The starting design was a 65-residue minibinder that laid two helices against a largely helical face of chorismate mutase from Anoxynatronum. All structures and outcomes described here are computational estimates, not measurements.

Target sequence: MNLMSLRGAITVEEDQAEFIDMAMMELMNTLIQQNQLNEDQVVNLIVSATSDLVSRYPSVVVREQLGWNDTAILNVEEKVVIGQLPRCIRVLLTIQTPLTKSELVHVYLREAVKLRPDWQ

Starting binder: SREEGIRRAMEVLAQAIEWYQEAVRAFRESEPGSPEAKRARRIIIFDGRFTVEFGKLLAKVLAKQ

Structure prediction before any mutation:
């Protein structure tokens, strides 16, 4: 088992609670599926959102809909920078995994594909 | 836009249903107690919960139109 960081990002179509929740569920589901995660592997989850997403803490859906009740979660505001990608949720998970850094699958969805280091 | 978000949500839900159905088939085809059966069971539980909860959110959005 290795202690690793897993990253993800997604954009939200509108600043409304349900759209924020659906985007966050899509992002978390993809991270879980691609990395075969169980909640007990997750040490903590840090979630940022850009300042134009104010209708909902993205972390709510992780507790209520995904049922991750034992994970330490922190919501933070993404730093405002000129030219930043709007309506963007980012996540950073600290996990224990048998995977190596090269085997981890970081996930960038919707317009957040622009944030991928290799620009795919 | 609202319409684009709903279209995306419907695609996500459809994909989740397909993954759920694949996991059910994999479980049925696996030997009881095998590593394959145990993996398929975990996927069924997770994908099942995801599908129900995501569907509830989408239904709320559709009801507000």
């Amino acid at each position: 088992m290795n202690l690793m960081s897993l990253r993800g990002a997604i954009t939200v179509e509108e600043d409304q609670a349900e759209f924020i929740d659906m985007a966050m569920m899509e992002l978390m589901n993809t991270l879980i599926q691609q990395n075969q995660l169980n909640e007990d592997q997750v040490v903590n989850l840090i979630v940022s959102a850009t300042s134009d997403l104010v209708s909902r803490y993205p972390s709510v859906v992780v507790r209520e809909q995904l049922g991750w009740n034992d994970t330490a979660i922190l919501n933070v505001e993404e730093k405002v920078v000129i030219g930043q990608l709007p309506r963007c949720i980012r996540v950073l998970l600290t996990i224990q995994t048998p995977l190596t850094k090269s085997e981890l699958v970081h996930v960038y969805l919707r317009e957040a594909v622009k944030l991928r280091p290799d620009w795919q | 836009s609202r319409e684009e978000g709903i279209r995306r949500a419907m695609e996500v839900l459809a994909q989740a249903i397909e993954w759920y159905q694949e996991a059910v088939r994999a479980f049925r085809e696996s030997e009881p107690g095998s590593p394959e059966a145990k993996r398929a069971r975990r996927i069924i539980i997770f994908d099942g919960r995801f599908t129900v909860e995501f569907g509830k959110l989408l239904a709320k959005v559709l009801a507000k139109q």

The binder's second helix supplied most of the packing, with F50, F54, L57 and L58 covering the patch around the target's M22 and M25. Its first helix added a salt bridge from R8 to target E26, and its N-terminus made backbone hydrogen bonds to the target loop at E13 and E14. Each design below was built on and compared with the template, meaning the best design up to that point. Mutations always refer to the binder.

## Design 1: R49Y

Binder R49 hydrogen-bonded to the backbone of target Q65 and packed against L66. Upon R49Y, the complex was predicted to form less readily. The tyrosine rested on Q65 without the hydrogen bond, while binder I6 gained contact with target F19. The ring probably could not replace arginine's long reach to the backbone.

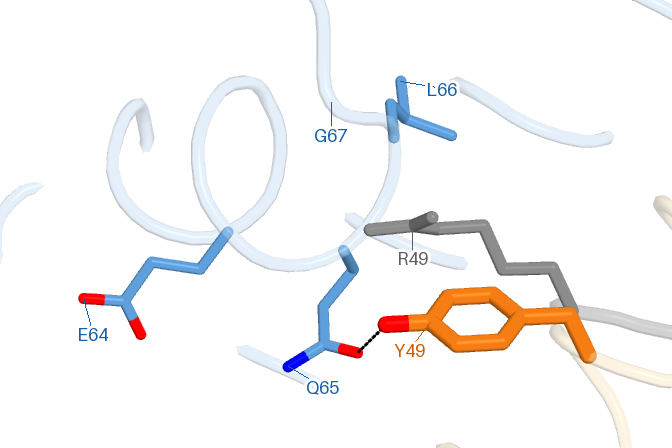
R49Y beside target E64, Q65, L66 and G67, with the old side chain gray, the new one orange and target residues blue. In every panel, a dashed line is a polar contact in that particular model; the discussion ignores those that don't recur across predictions.

## Design 2: I6E/E53D/F54Y

Binder I6 grazed target F19, E53 lay against Q65, and F54 covered M22 and M25. Engineered into the template, these mutations greatly loosened predicted binding. No reliable pose emerged. A hydroxyl against the methionines or a charge near F19 could be costly, but the effects were not separated.

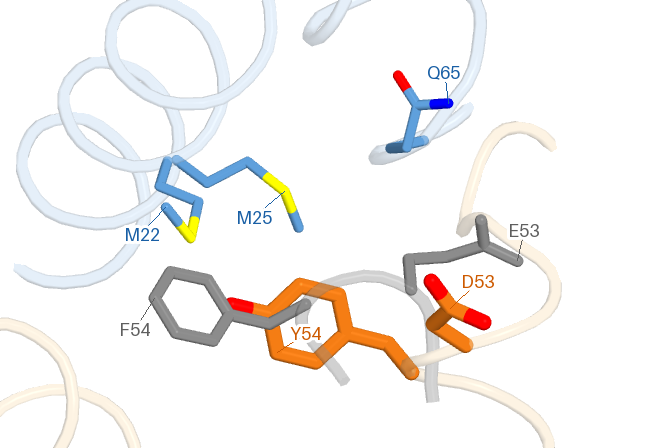
F54Y and E53D laid onto the template's pose, with target M22, M25 and Q65.

## Design 3: F46A

Binder F46 packed against target I32. The F46A variant kept about the same predicted affinity and was not adopted. Alanine made no consistent contact, and binder L58 lost its packing on target M22. The ring's contact at this end of the interface apparently contributed little.

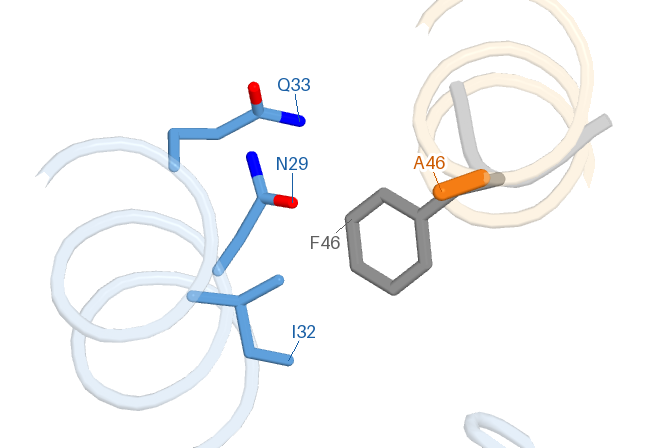
F46A with target N29, I32 and Q33.

## Design 4: E53P

Binder E53, within the second helix, leaned on target Q65. Carrying E53P, the binder was impaired in predicted binding. Proline still touched Q65, but binder D47 lost its hydrogen bond to target Q33, R49 left L66, and L58 left M22. Proline lacks the amide hydrogen that a helix relies on, so these scattered losses suggest a distorted helix.

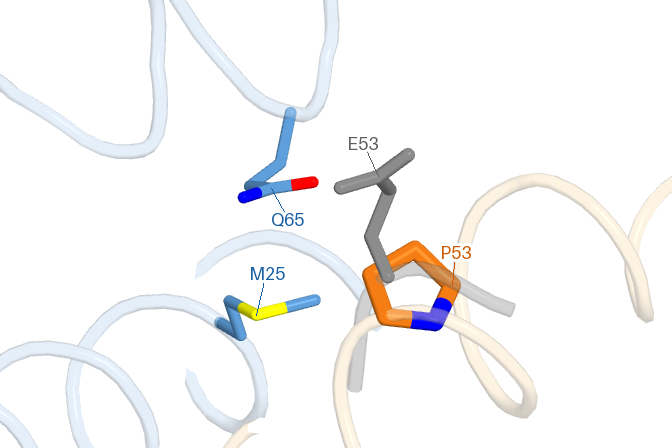
E53P with target M25 and Q65.

## Design 5: S1D/E4G/L58M

Binder S1 made a backbone hydrogen bond to target E13, E4 sat near that same acid, and L58 touched M22. Upon S1D/E4G/L58M, the modelled complex formed far less readily. The binder had no dependable placement. Aspartate may have been repelled by E13, and glycine may have frayed the helix, though neither was tested alone.

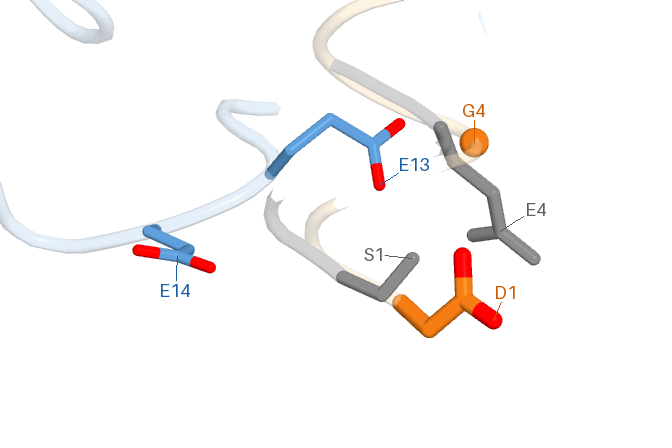
S1D and E4G laid onto the template's pose, with target E13 and E14.

## Design 6: F46L/E53L/F54W

Binder F46 contacted target I32, E53 contacted Q65, and F54 sat on M22 and M25. Introduced together, the mutations were predicted to loosen binding sharply. L46 only brushed Q33, L53 touched M25 as well as Q65, and W54 extended to E26, while binder D47 lost its hydrogen bond to Q33. Added hydrophobic contact did not rescue the design, perhaps because tryptophan crowded the methionine patch.

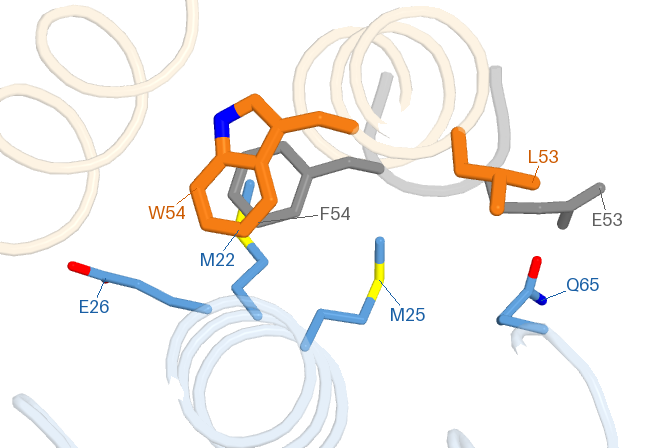
F54W and E53L with target M22, M25, E26 and Q65.

## Design 7: R8E/A9V/V61A

Binder R8 paired with target E26 and lay against R110 despite their like charges. A9 touched target M22, and binder V61 packed on E18 and F19. The R8E/A9V/V61A variant lost much of its predicted affinity, and its position on the target was uncertain. Replacing a salt bridge with two facing acids is a plausible cause, as are extra bulk at position 9 and thinner packing at 61.

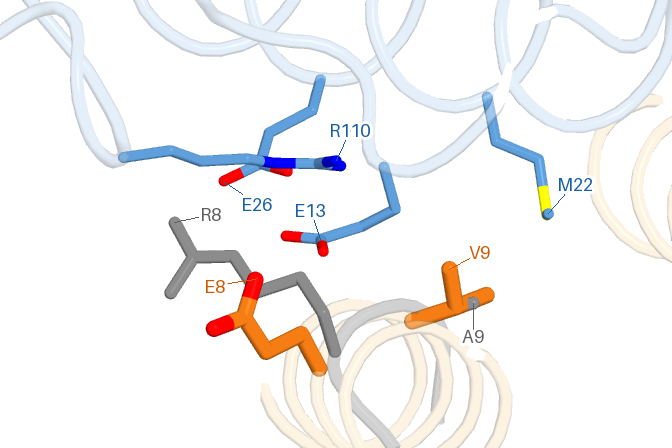
R8E and A9V laid onto the template's pose, with target E13, M22, E26 and R110.

## Design 8: R8D/L57R/L58Y

Binder R8 formed the salt bridge to target E26, L57 packed on D21 and M22, and L58 on M22. Carrying R8D/L57R/L58Y, the binder was severely impaired in predicted binding. No convincing arrangement was found. An acid again replaced R8, and larger, more polar groups replaced the leucines over M22, so either change could have been responsible.

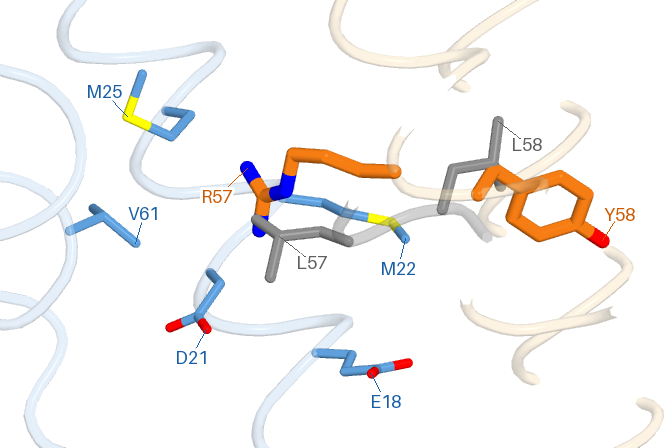
L57R and L58Y with the target's E18, D21, M22, M25 and V61.

## Design 9: L57V

Binder L57 rested on target D21 and M22. Upon L57V, the complex was predicted to form more readily, and this design became the template. Valine kept M22 and touched E18 in place of D21, while binder F50 gained packing on target L66. The shorter hydrophobic side chain may have let the helix settle more snugly.

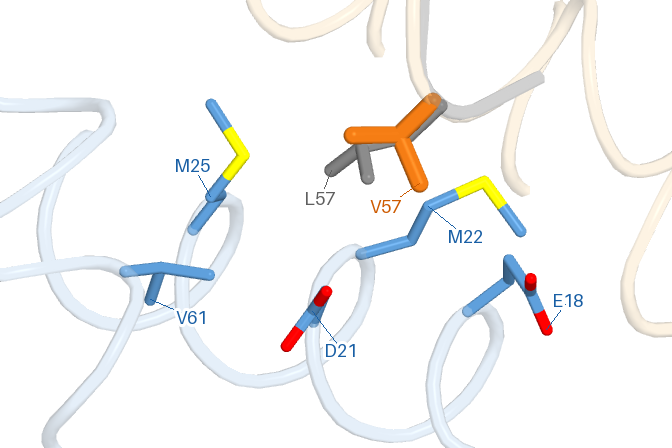
L57V with the target's E18, D21, M22, M25 and V61.

## Design 10: S1K/R49I/F50W

In the new template, binder S1 bonded to target E13, R49 bonded to the backbone of E64 and Q65, and F50 packed on M25, N29 and L66. Engineered into it, the mutations greatly weakened predicted binding.

K1 ended up near the like charge of target R87, and I49 had no lasting contact. W50 stayed on M25 and N29 and bonded to the M25 backbone, but left L66. Binder I6 picked up target F19. Losing the hold on target residues 64 to 66 probably mattered, although no mutation was isolated.

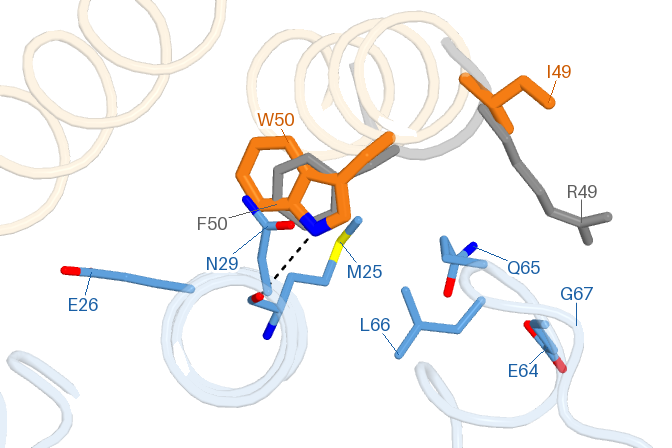
F50W and R49I with target M25, E26, N29 and E64 through G67.

## Design 11: A9E/R42Q/K64R

Binder A9 packed on target M22, R42 skimmed N38, and K64 formed a salt bridge with E18. The A9E/R42Q/K64R variant suffered a large loss of predicted affinity. It yielded no trustworthy pose. Since K64R preserved the charge and R42 was peripheral, the likeliest suspect was a larger, charged residue pressed toward M22 from position 9.

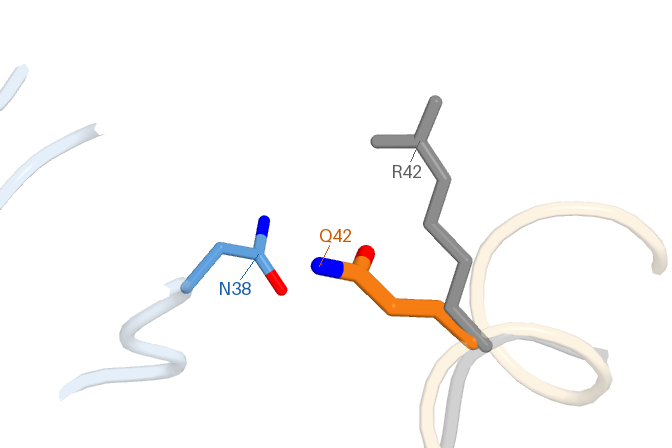
R42Q laid onto the template's pose, with target N38.

## Design 12: R49S

Binder R49 reached the backbone of target E64 and Q65. Carrying R49S, the binder was predicted to bind more weakly than the template. Serine, probably too short to span the gap, made no stable contact. Binder F50 lost target L66 and W19 lost Q33, and new packing by I6 on F19 and by F46 on N29 and Q33 did not compensate.

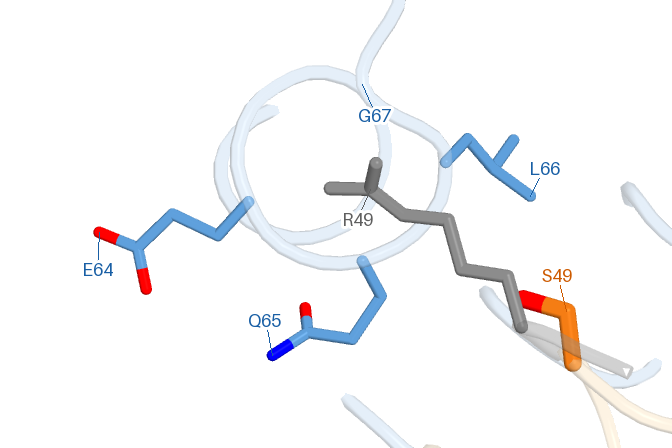
R49S with target E64, Q65, L66 and G67.

## Design 13: R49H

This mutation replaced the same arginine, with its hydrogen bonds to target E64 and Q65. Upon R49H, the modelled complex formed less readily. Histidine kept the bond to Q65 but not to E64. Binder F46 gained target Q33, while F50 lost L66 and S1 lost its bond to E13. A hydrogen-bond donor alone seemed insufficient without arginine's length and charge.

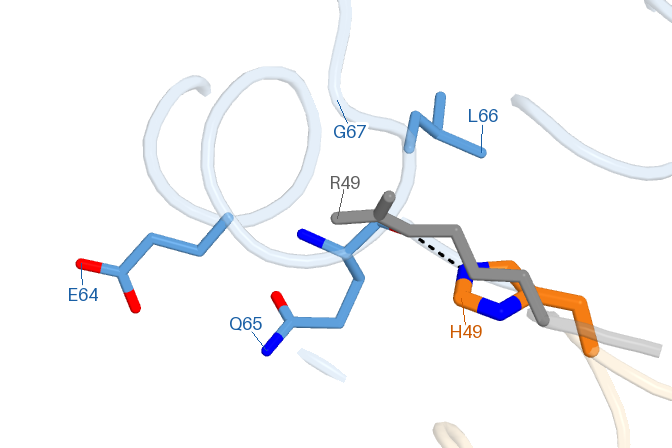
R49H with target E64, Q65, L66 and G67.

## Design 14: R2A/A9G/R39Q

Binder R2 made a backbone hydrogen bond to target E14 and packed on F19, A9 touched M22, and R39 had no regular partner. Engineered into the template, the mutations tightened predicted binding, and all three were carried forward.

A2 retained the contacts of R2, G9 only grazed M22, and Q39 remained unengaged. Smaller residues may have eased the first helix's approach, but the contacts offer no clear explanation and no single mutation can be credited.

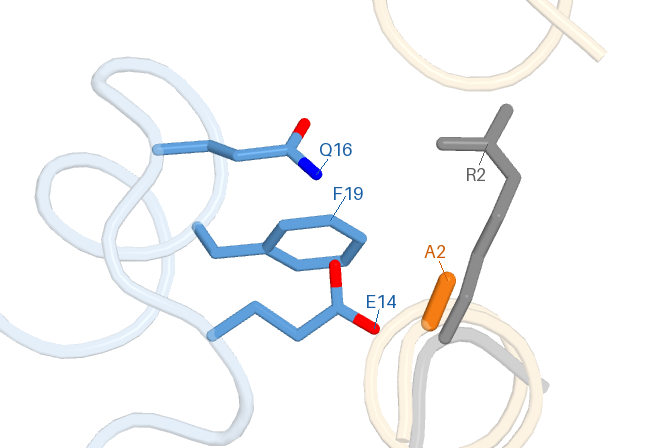
R2A with target E14, Q16 and F19.

## Design 15: A2V/F50K/L58R

Binder A2 contacted target E14 and F19, F50 spanned M25, N29 and L66, and L58 lay on M22. The A2V/F50K/L58R variant lost a great deal of predicted affinity. No well-defined complex resulted. Charged side chains are costly to bury against methionine and leucine, making F50K and L58R the more likely causes.

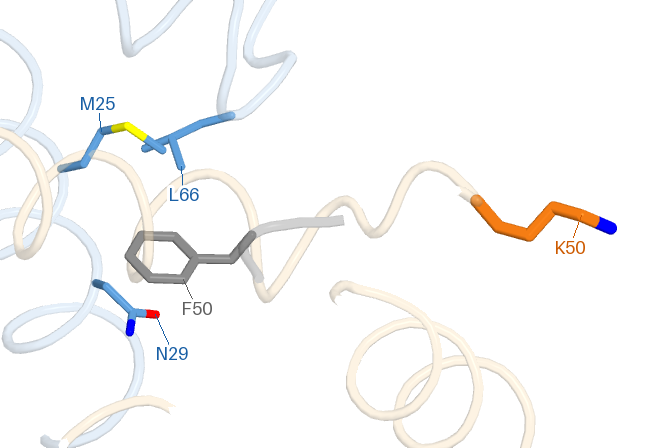
F50K laid onto the template's pose, with target M25, N29 and L66.

## Design 16: R7E

Binder R7, on the first helix, had no persistent contact with the target. Carrying R7E, the binder was impaired in predicted binding. Glutamate made no steady contact either, so direct interactions do not explain the result. Longer-range repulsion from this acidic face is one possibility.

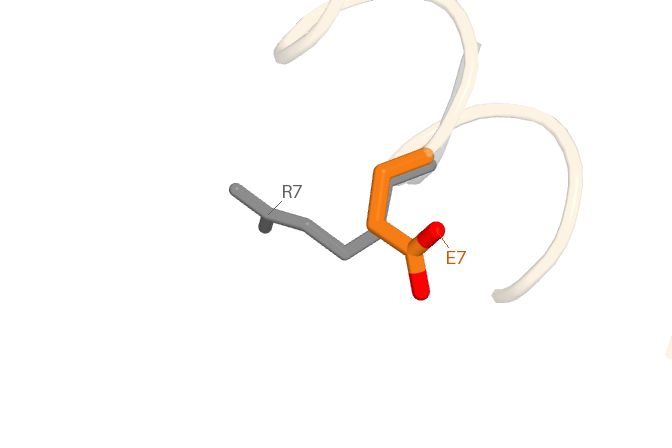
R7E, with no target residue close enough to be drawn.

## Design 17: F46Y/E53T/K64N

Binder F46 packed on target I32 and L66, E53 lay against Q65, and K64 paired with E18. Upon F46Y/E53T/K64N, the complex was predicted to form less readily.

Y46 hydrogen-bonded to N29 and packed on I32 and Q33, and T53 still touched Q65, but N64 lost the salt bridge. Binder R49 also lost its backbone bonds, and F50 left L66. These losses probably outweighed the new hydrogen bond.

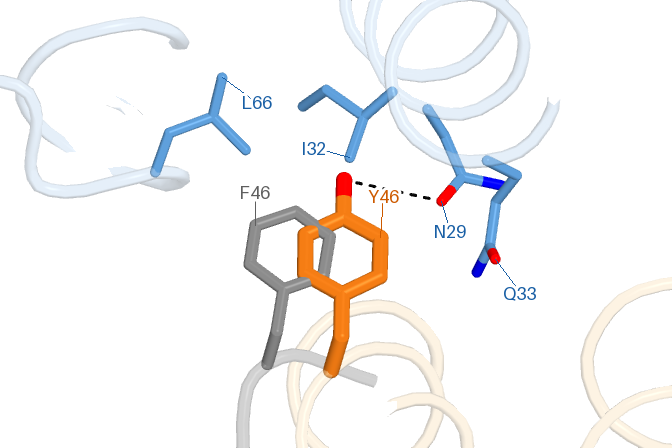
F46Y with target N29, I32, Q33 and L66.

## What the predictions favor

The best design was design 14, which carried R2A/A9G/R39Q/L57V. It was predicted to bind far better than the starting design, with a confidently modelled interface.

Final binder: SAEEGIRRGMEVLAQAIEWYQEAVRAFRESEPGSPEAKQARRIIIFDGRFTVEFGKVLAKVLAKQ

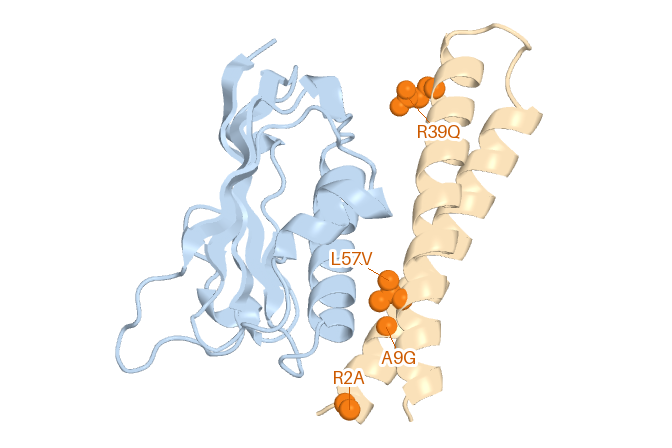
The final complex, with the target pale blue, the binder pale orange and side chains that differ from the start as orange spheres.

The predictions favor a closely fitted hydrophobic surface over the target's F19, M22, M25 and L66. On the binder, that meant phenylalanine at 50 and 54, valine at 57 and 61, and leucine at 58. Valine outperformed leucine at 57, while small residues at 2 and 9 succeeded as part of a combination. The ring at 46 appeared dispensable in the starting design.

Around this core, they favor arginine at binder position 49, reaching the backbone of target E64 and Q65, and no replacement tried matched it. The best design also kept basic residues at 8 and 64 opposite target E26 and E18, D47 bonded to Q33, and N-terminal backbone bonds to E13 and E14, although these were not tested individually.

The predictions argue against proline at binder position 53 and glutamate at 7. Less directly, because the mutations came in groups, they also argue against acids at 8 and against bulkier or charged side chains over the target's methionines.